User: The target is the transcription regulator PadR N-terminal domain-containing protein.

Target sequence: MTLNRKFFLGFIRIHILHKASQGEIYGVQMIKELENHGYEVSPGTMYPILHALEREGFLKSRKENVQGKIRKYYRITGKGQKILTESRKKVSELTREIMV

Starting antibody Fv, numbered sequentially along each chain: VH: EVQLVESGGGLVQPGGSLRLSCAASGFTVSNYRIHWVRQAPGKGLEWVASIDPSSGDTSYADSVKGRFTISADTSKNTAYLQMNSLRAEDTAVYYCARGNSELEDVEYLGGFAYWGQGTLVTVSS VL: DIQMTQSPSSLSASVGDRVTITCRASQSILINVAWYQQKPGKAPKLLIYSDDNLQSGVPSRFSGSRSGTDFTLTISSLQPEDFATYYCQQQRLYTATFGQGTKVEIK

Here is the predicted structure of the unmutated complex.
Amino acid sequence: MTLNRKFFLGFIRIHILHKASQGEIYGVQMIKELENHGYEVSPGTMYPILHALEREGFLKSRKENVQGKIRKYYRITGKGQKILTESRKKVSELTREIMV
Amino acid sequence: EVQLVESGGGLVQPGGSLRLSCAASGFTVSNYRIHWVRQAPGKGLEWVASIDPSSGDTSYADSVKGRFTISADTSKNTAYLQMNSLRAEDTAVYYCARGNSELEDVEYLGGFAYWGQGTLVTVSS
Amino acid sequence: DIQMTQSPSSLSASVGDRVTITCRASQSILINVAWYQQKPGKAPKLLIYSDDNLQSGVPSRFSGSRSGTDFTLTISSLQPEDFATYYCQQQRLYTATFGQGTKVEIK
């Protein structure tokens, strides 16, 4: 069980960067989208990942008041795009090795 | 000072109805999701329902779906729990609660930081 | 859908003891928990959120940890004011699930 958490968190980081490359994202959106891909991710897991990706320089956030709640929108950075591109190459290589 | 005050509890017969109120002070209720949690005598905590007053979005525990309705009146800074078709197993102290912050990150990190004192609902013949 | 199984249901301990309470989630290692203390006649008090973050104003003898779907609340040196019932809680966006509770009593 603990090993599975570390394993899936890596996939979740790639998912986040992918969605952020398509436009701004926010925590509630990502939780709902990951549920559609079979990941049951709590806010207590999602938000620390977003905070870490920003701290690492892969995402940058801005705040906006949405009907009285303060929402952070995240966009991908140049550094984030580079790591996403590298990750796609590794995923492609892994897929060829594992699926064949 | 953030405060939540429940009221409206009392004795009611099975099949009856009650409306509970959760009056908020020290914060704007529409900036937070408000939760109802109940505790039967000598038993543990059971989450009941929640509402986002700004959007009207609601969620319910399976044990109360179809019988309970959560609502809010932002002009009165108050949330409500309408309880219909009451059963003996609905006997409990009912609390309302909210999270730490209007910042979604902090509010959704888990946990209810603020609770009211509770109001007792007794469903008995 | 997620069930939280808390153990033990009760325990007896002495002042100064190290106390450990466990909560197990029925599924998904991507879920996080909070921990509450409740004394008779009072509302619950938040102790720990997001597995291991100490709530403001809570003594440092309280700590949280996880291993897979097993979540643990530890009191490093039990004090007289710590005799209470403790609950774990998992929170999703709009809903929550509590464990059954653990009563910590004087030995």

Model: Every structure and effect described here comes from computational prediction, not measurement.

User: The first round puts tyrosine in place of both VH Leu103, which rests on target Ile70 and Lys72, and VL Ile29, which lies against target Asn4, Arg5 and Phe8. What's the predicted binding outcome?

Model: A reduction, so the starting design remains the parent. No reliable pose emerges, and either ring may be too bulky.

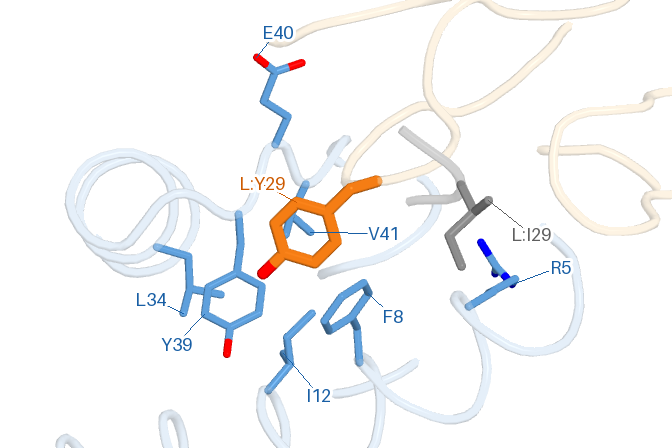
Tyrosine in place of VL Ile29, overlaid on the parent's pose near target Arg5 and Phe8, with the old side chain gray, the new orange and the target blue. Here and below, any dashes link polar atoms that lie close in one sampled model; the description keeps to bonds found in a majority of the models.

User: Next, glycine replaces VL Leu30, which packs against target Phe8, Ile12, Tyr39 and Val41, and phenylalanine replaces VL Ile31, which grazes the target. Tighter or looser predicted binding?

Model: Looser, with no dependable pose. Glycine plausibly gives up the hydrophobic packing, though the phenylalanine could also matter.

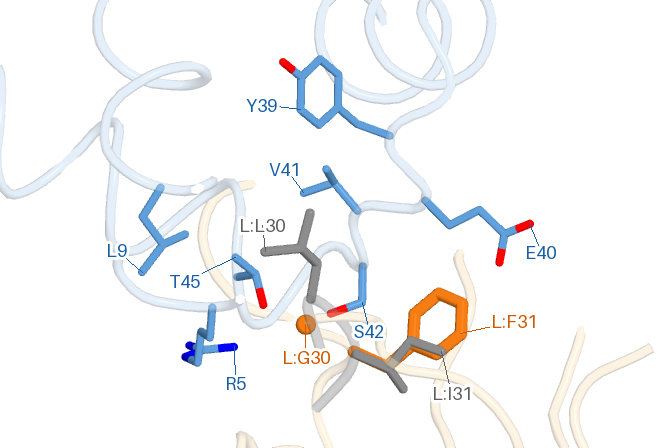
VL Gly30 and Phe31 overlaid on the parent's pose near target Tyr39, Val41 and Ser42.

User: Does lysine in place of that same VL Leu30, with asparagine for VH Tyr32, which brushes target Lys69, make a weaker predicted binder?

Model: Yes, weaker, and the pose is uncertain. A charge probably suits that hydrophobic patch poorly.

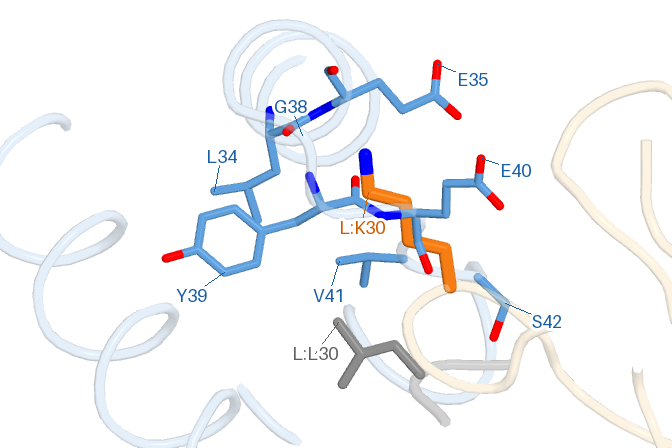
VL Lys30 overlaid on the parent's pose near target Tyr39 and Val41.

User: What's the predicted outcome of glutamate in place of both VL Ile29, beside target Arg5, and VH Ser55, which has no steady contact?

Model: An improvement, giving a new parent. VL Glu29 packs against target Thr2, Asn4 and Arg5 and hydrogen-bonds to the Arg5 backbone, while VH Glu55 makes no steady contact. Both acids may complement nearby positive charge.

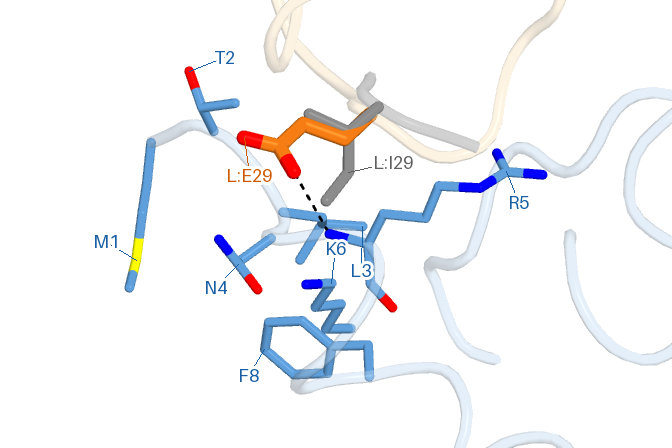
Glutamate in place of VL Ile29, near target Thr2, Asn4 and Arg5.

User: Now aspartate replaces VL Asn32, which hydrogen-bonds to target Ser42 and Thr45, and asparagine replaces VH Ser54, which skims target Gln67. Tighter or looser in the prediction?

Model: Neither, really, so the parent stays. VH Asn54 bonds to target Gln67, while VL Asp32 holds target Ser42 but trades Thr45 for the Gly44 backbone. Gains and losses may cancel.

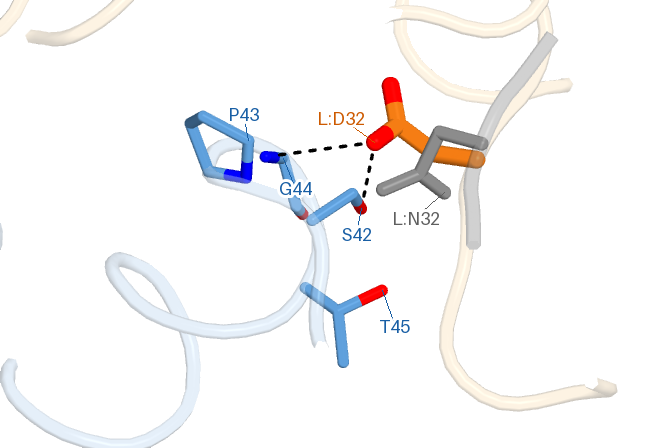
Aspartate in place of VL Asn32, near target Ser42, Gly44 and Thr45.

User: Is predicted binding weaker with phenylalanine in place of VL Arg92, salt-bridged to target Glu40, and arginine for VH Leu103, now just grazing target Ile70?

Model: Yes, far weaker, with no credible pose. Phenylalanine cannot form that bridge, and the new arginine may be repelled by the target's basic strands.

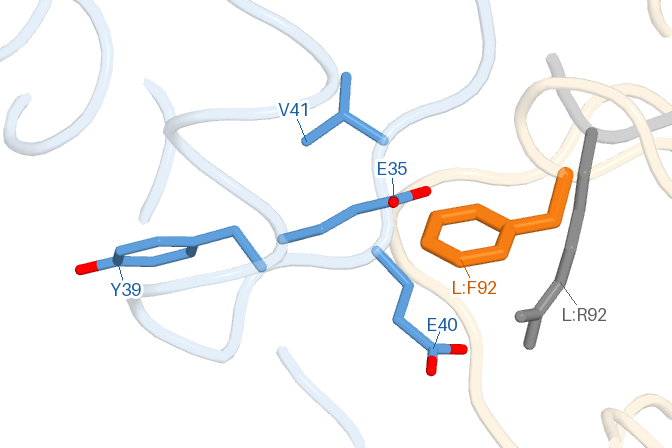
VL Phe92 overlaid on the parent's pose near target Glu35 and Glu40.

User: What's predicted for isoleucine in place of VL Asn32, the partner of target Ser42 and Thr45, with arginine for VL Tyr94, which hydrogen-bonds to target Lys32?

Model: A large reduction, and no trustworthy pose. Likely problems are that isoleucine's side chain cannot hydrogen-bond and that arginine would face a like charge.

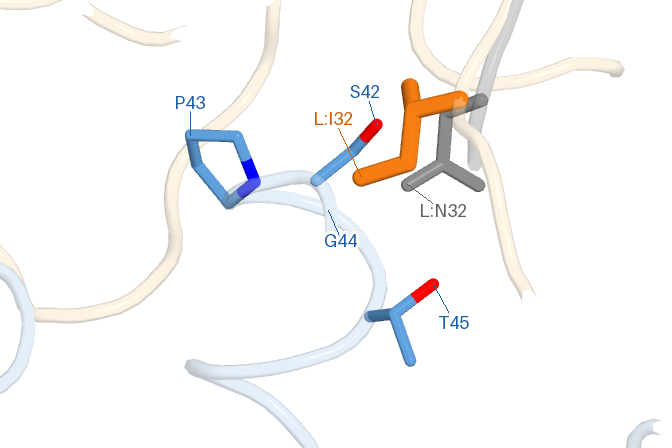
VL Ile32 overlaid on the parent's pose near target Ser42 and Thr45.

User: Glutamine replaces VH Leu109, which sits against target Gly44 and Tyr47, and glycine replaces VL Ala96, which has no steady contact. Is binding expected to be tighter or looser?

Model: Tighter, and both changes carry forward. VH Gln109 adds packing on target Pro43, and VL Leu30 reaches target Leu9. VL Gly96 still lacks contacts, so the loops may simply settle better.

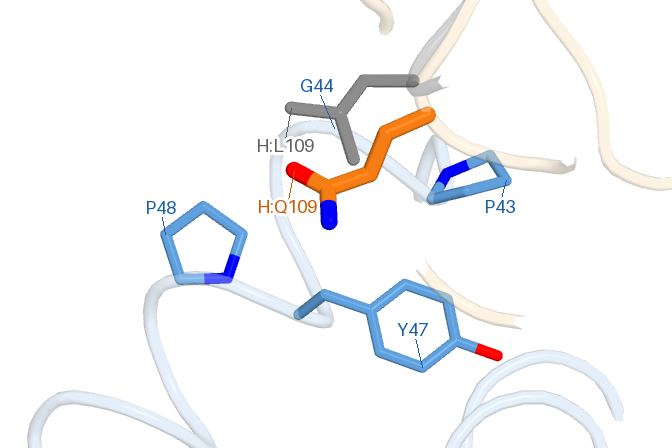
Glutamine in place of VH Leu109, near target Pro43, Gly44 and Tyr47.

User: Does phenylalanine in place of that VH Gln109, with aspartate for VL Glu29, now bonded to target Thr2 and Arg5, weaken predicted binding?

Model: Yes. VH Phe109 keeps only target Pro43, and VL Asp29 loses the bond to target Thr2. The ring may fit poorly, or the shorter acid may lack reach.

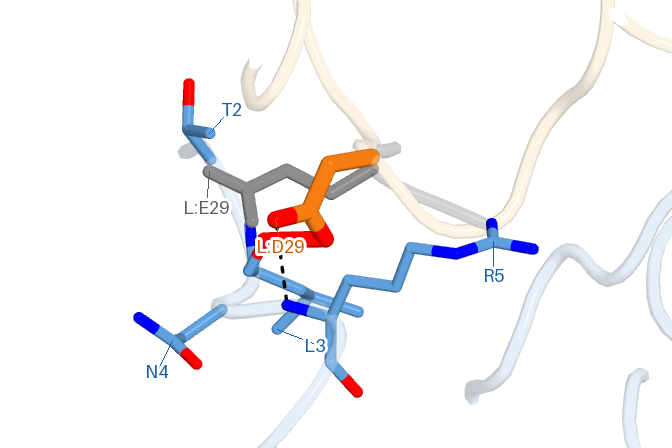
Aspartate in place of VL Glu29, near target Thr2 and Arg5.

User: What's the modelled outcome of leucine in place of VH Ser30 and tyrosine for VH Arg33, which brush target Gln67 and Lys69 respectively?

Model: No meaningful shift, so neither is kept. Both new side chains only skim the target, suggesting peripheral positions, although VH Glu104 loses its salt bridge to target Arg71.

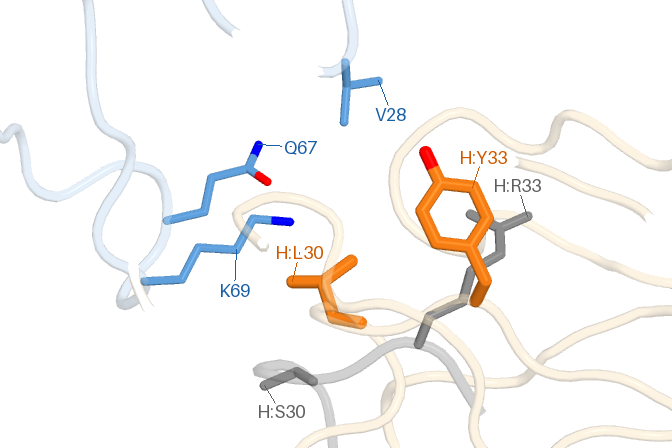
VH Leu30 and Tyr33, near target Val28, Gln67 and Lys69.

User: Tyrosine replaces VH Glu55, now grazing target Gln67 and Arg71, and glutamine replaces VL Tyr94, bonded to target Lys32. Tighter or looser in the model?

Model: Neither, and the parent stands. VH Tyr55 packs and hydrogen-bonds with target Arg71, perhaps offsetting the loss of VH Glu104's bridge there and VL Gln94's faint contact with target Lys32.

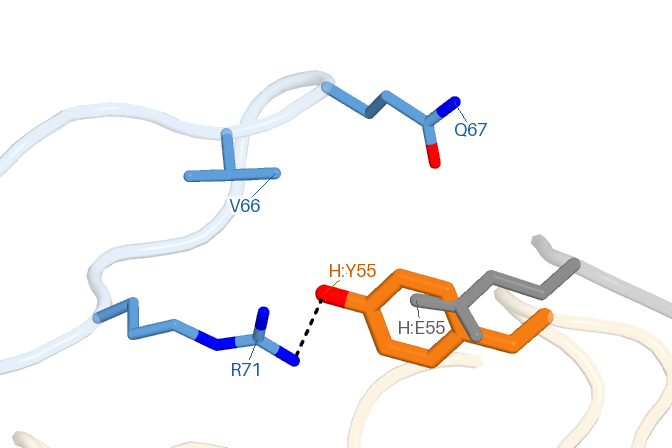
Tyrosine in place of VH Glu55, near target Gln67 and Arg71.

User: Take methionine in place of VL Leu30, on its hydrophobic patch, and valine for VL Leu93, which packs against target Val28, Ile31 and Lys32. A weaker predicted binder?

Model: Yes, much weaker, without a convincing pose. Both changes stay hydrophobic, so shape and reach probably matter at one site or both.

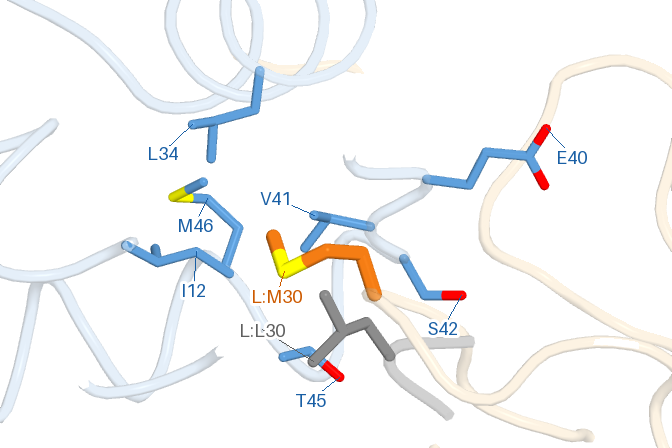
VL Met30 overlaid on the parent's pose near target Ile12 and Val41.

User: What's the predicted outcome of lysine in place of VL Glu29, bonded to target Thr2 and Arg5, with glutamine for VH Tyr108, which contacts target Val28, Pro43 and Lys69?

Model: A large reduction, leaving the pose unresolved. Lysine brings positive charge toward target Arg5, and glutamine sacrifices aromatic packing; either could be responsible.

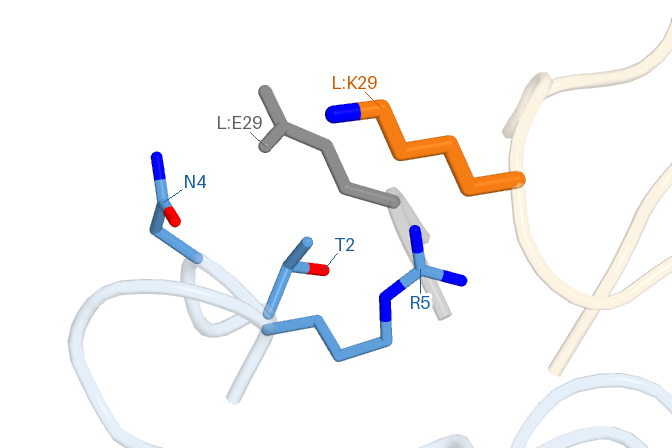
Lysine in place of VL Glu29, near target Thr2, Asn4 and Arg5.

User: Aspartate replaces VH Val106, which has no steady contact, and glutamate replaces VL Gln91, whose backbone bonds to target Ser42. Tighter or looser predicted binding?

Model: Tighter, making this the parent. VH Asp106 forms salt bridges with target Lys63 and Lys72, while VL Glu91 keeps the backbone bond. The bridges are the likelier explanation, though neither change appears alone.

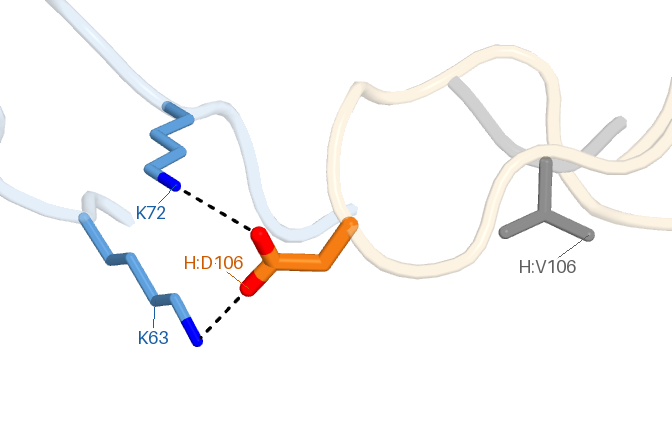
Aspartate in place of VH Val106, near target Lys63 and Lys72, with the old binder overlaid on the new pose.

User: Does glutamine in place of VH Glu104, bridged to target Arg71, with alanine for the closely packed VL Leu30, weaken predicted binding?

Model: Yes. The bridge disappears, and VL Ala30 keeps its backbone bonds but loses target Leu9, Ile12 and Tyr39. Both losses plausibly contribute.

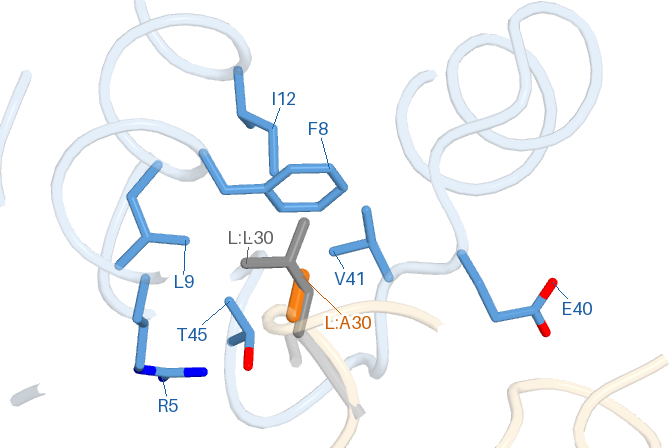
Alanine in place of VL Leu30, near target Phe8, Ile12 and Val41.

User: What's predicted for tryptophan in place of VL Leu93, on target Val28, Ile31 and Lys32, with serine for VL Tyr94, bonded to that lysine?

Model: An improvement, and both changes join the parent. VL Trp93 keeps the packing and adds a hydrogen bond to target Glu35, while VL Ser94 has no steady contact. The indole seems to suit a helix face that is both hydrophobic and polar.

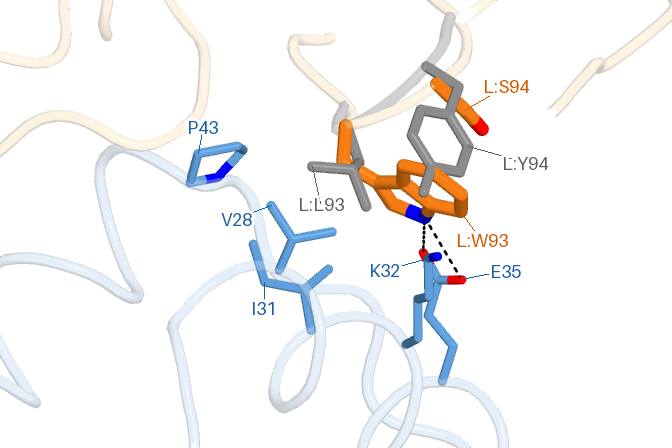
VL Trp93 and Ser94, near target Val28, Ile31, Lys32 and Glu35.

User: Glutamine replaces VH Glu104 and tyrosine replaces VH Asp106, the partners of target Arg71, Lys63 and Lys72. Is binding modelled as tighter or looser?

Model: Looser. Both neutral side chains make only glancing contact, and their salt bridges vanish, suggesting these basic strands prefer acids.

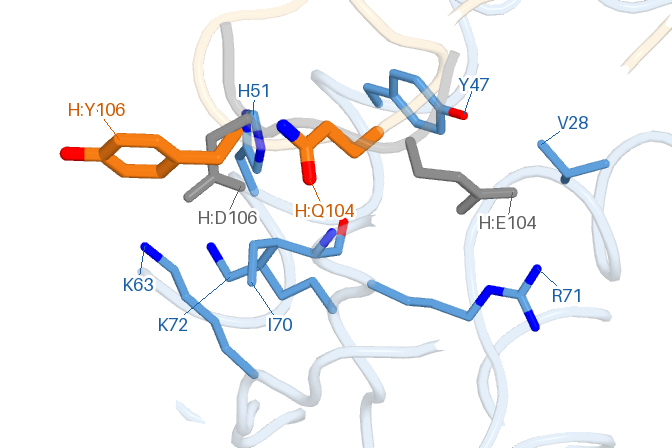
VH Gln104 and Tyr106, near target Lys63, Arg71 and Lys72.

User: Is predicted binding weaker with leucine in place of VL Trp93, bonded to target Glu35, and aspartate for VL Asn32, bonded to target Ser42 and Thr45?

Model: Yes, weaker. VL Asp32 keeps those bonds, but VL Leu93 cannot bond to target Glu35, and VH Glu104's bridge lapses. Since the aspartate was tolerated in an earlier pairing, losing tryptophan is the likelier cause.

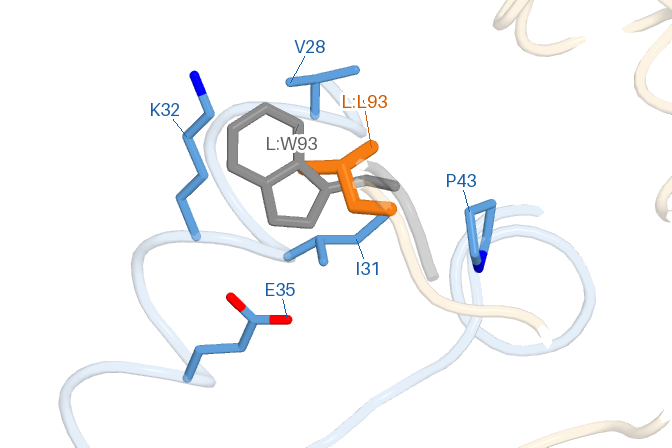
Leucine in place of VL Trp93, near target Ile31, Lys32 and Glu35.

User: Which design is best overall?

Model: The parent that gains VL Trp93 and Ser94. It also carries VH Glu55, Asp106 and Gln109 and VL Glu29, Glu91 and Gly96. It is predicted to bind far better than the start, with a confidently modelled interface.

Its sequence is: VH: EVQLVESGGGLVQPGGSLRLSCAASGFTVSNYRIHWVRQAPGKGLEWVASIDPSEGDTSYADSVKGRFTISADTSKNTAYLQMNSLRAEDTAVYYCARGNSELEDDEYQGGFAYWGQGTLVTVSS VL: DIQMTQSPSSLSASVGDRVTITCRASQSELINVAWYQQKPGKAPKLLIYSDDNLQSGVPSRFSGSRSGTDFTLTISSLQPEDFATYYCQQERWSTGTFGQGTKVEIK

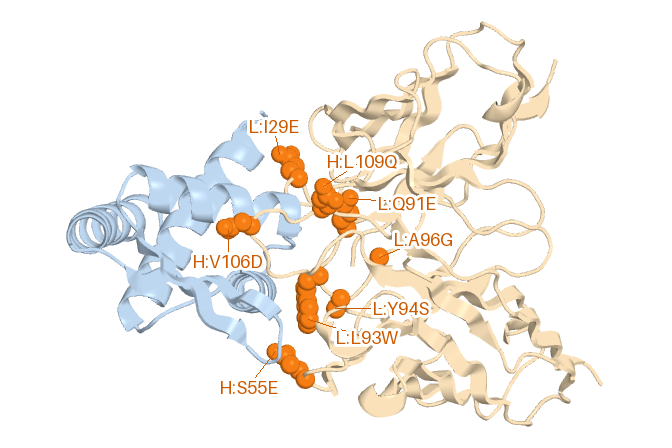
The final complex, with the target pale blue, the binder pale orange and side chains that differ from the start as orange spheres.

User: What does this target want from a binder?

Model: The predictions favor acids facing its basic residues: VH Asp106 at target Lys63 and Lys72, VH Glu55 and Glu104 at target Arg71, VH Asp52 at target Lys69, and VL Glu29 beside target Arg5. Target Glu35 and Glu40 instead pair with the positive VL Arg92.

For packing, they favor leucine at VL 30 against target Ile12 and Val41, tryptophan at VL 93 against target Val28, Ile31 and Lys32, and VH Leu103 and Tyr108 around target Pro43. VL 32 suits a small hydrogen-bonding side chain for target Ser42 and Thr45.

With the caveat that every change comes paired, the predictions argue against replacing VL Leu30, shrinking VL 93, removing the charges at VH 104, VH 106 or VL 92, and placing positive side chains beside the target's lysines and arginines.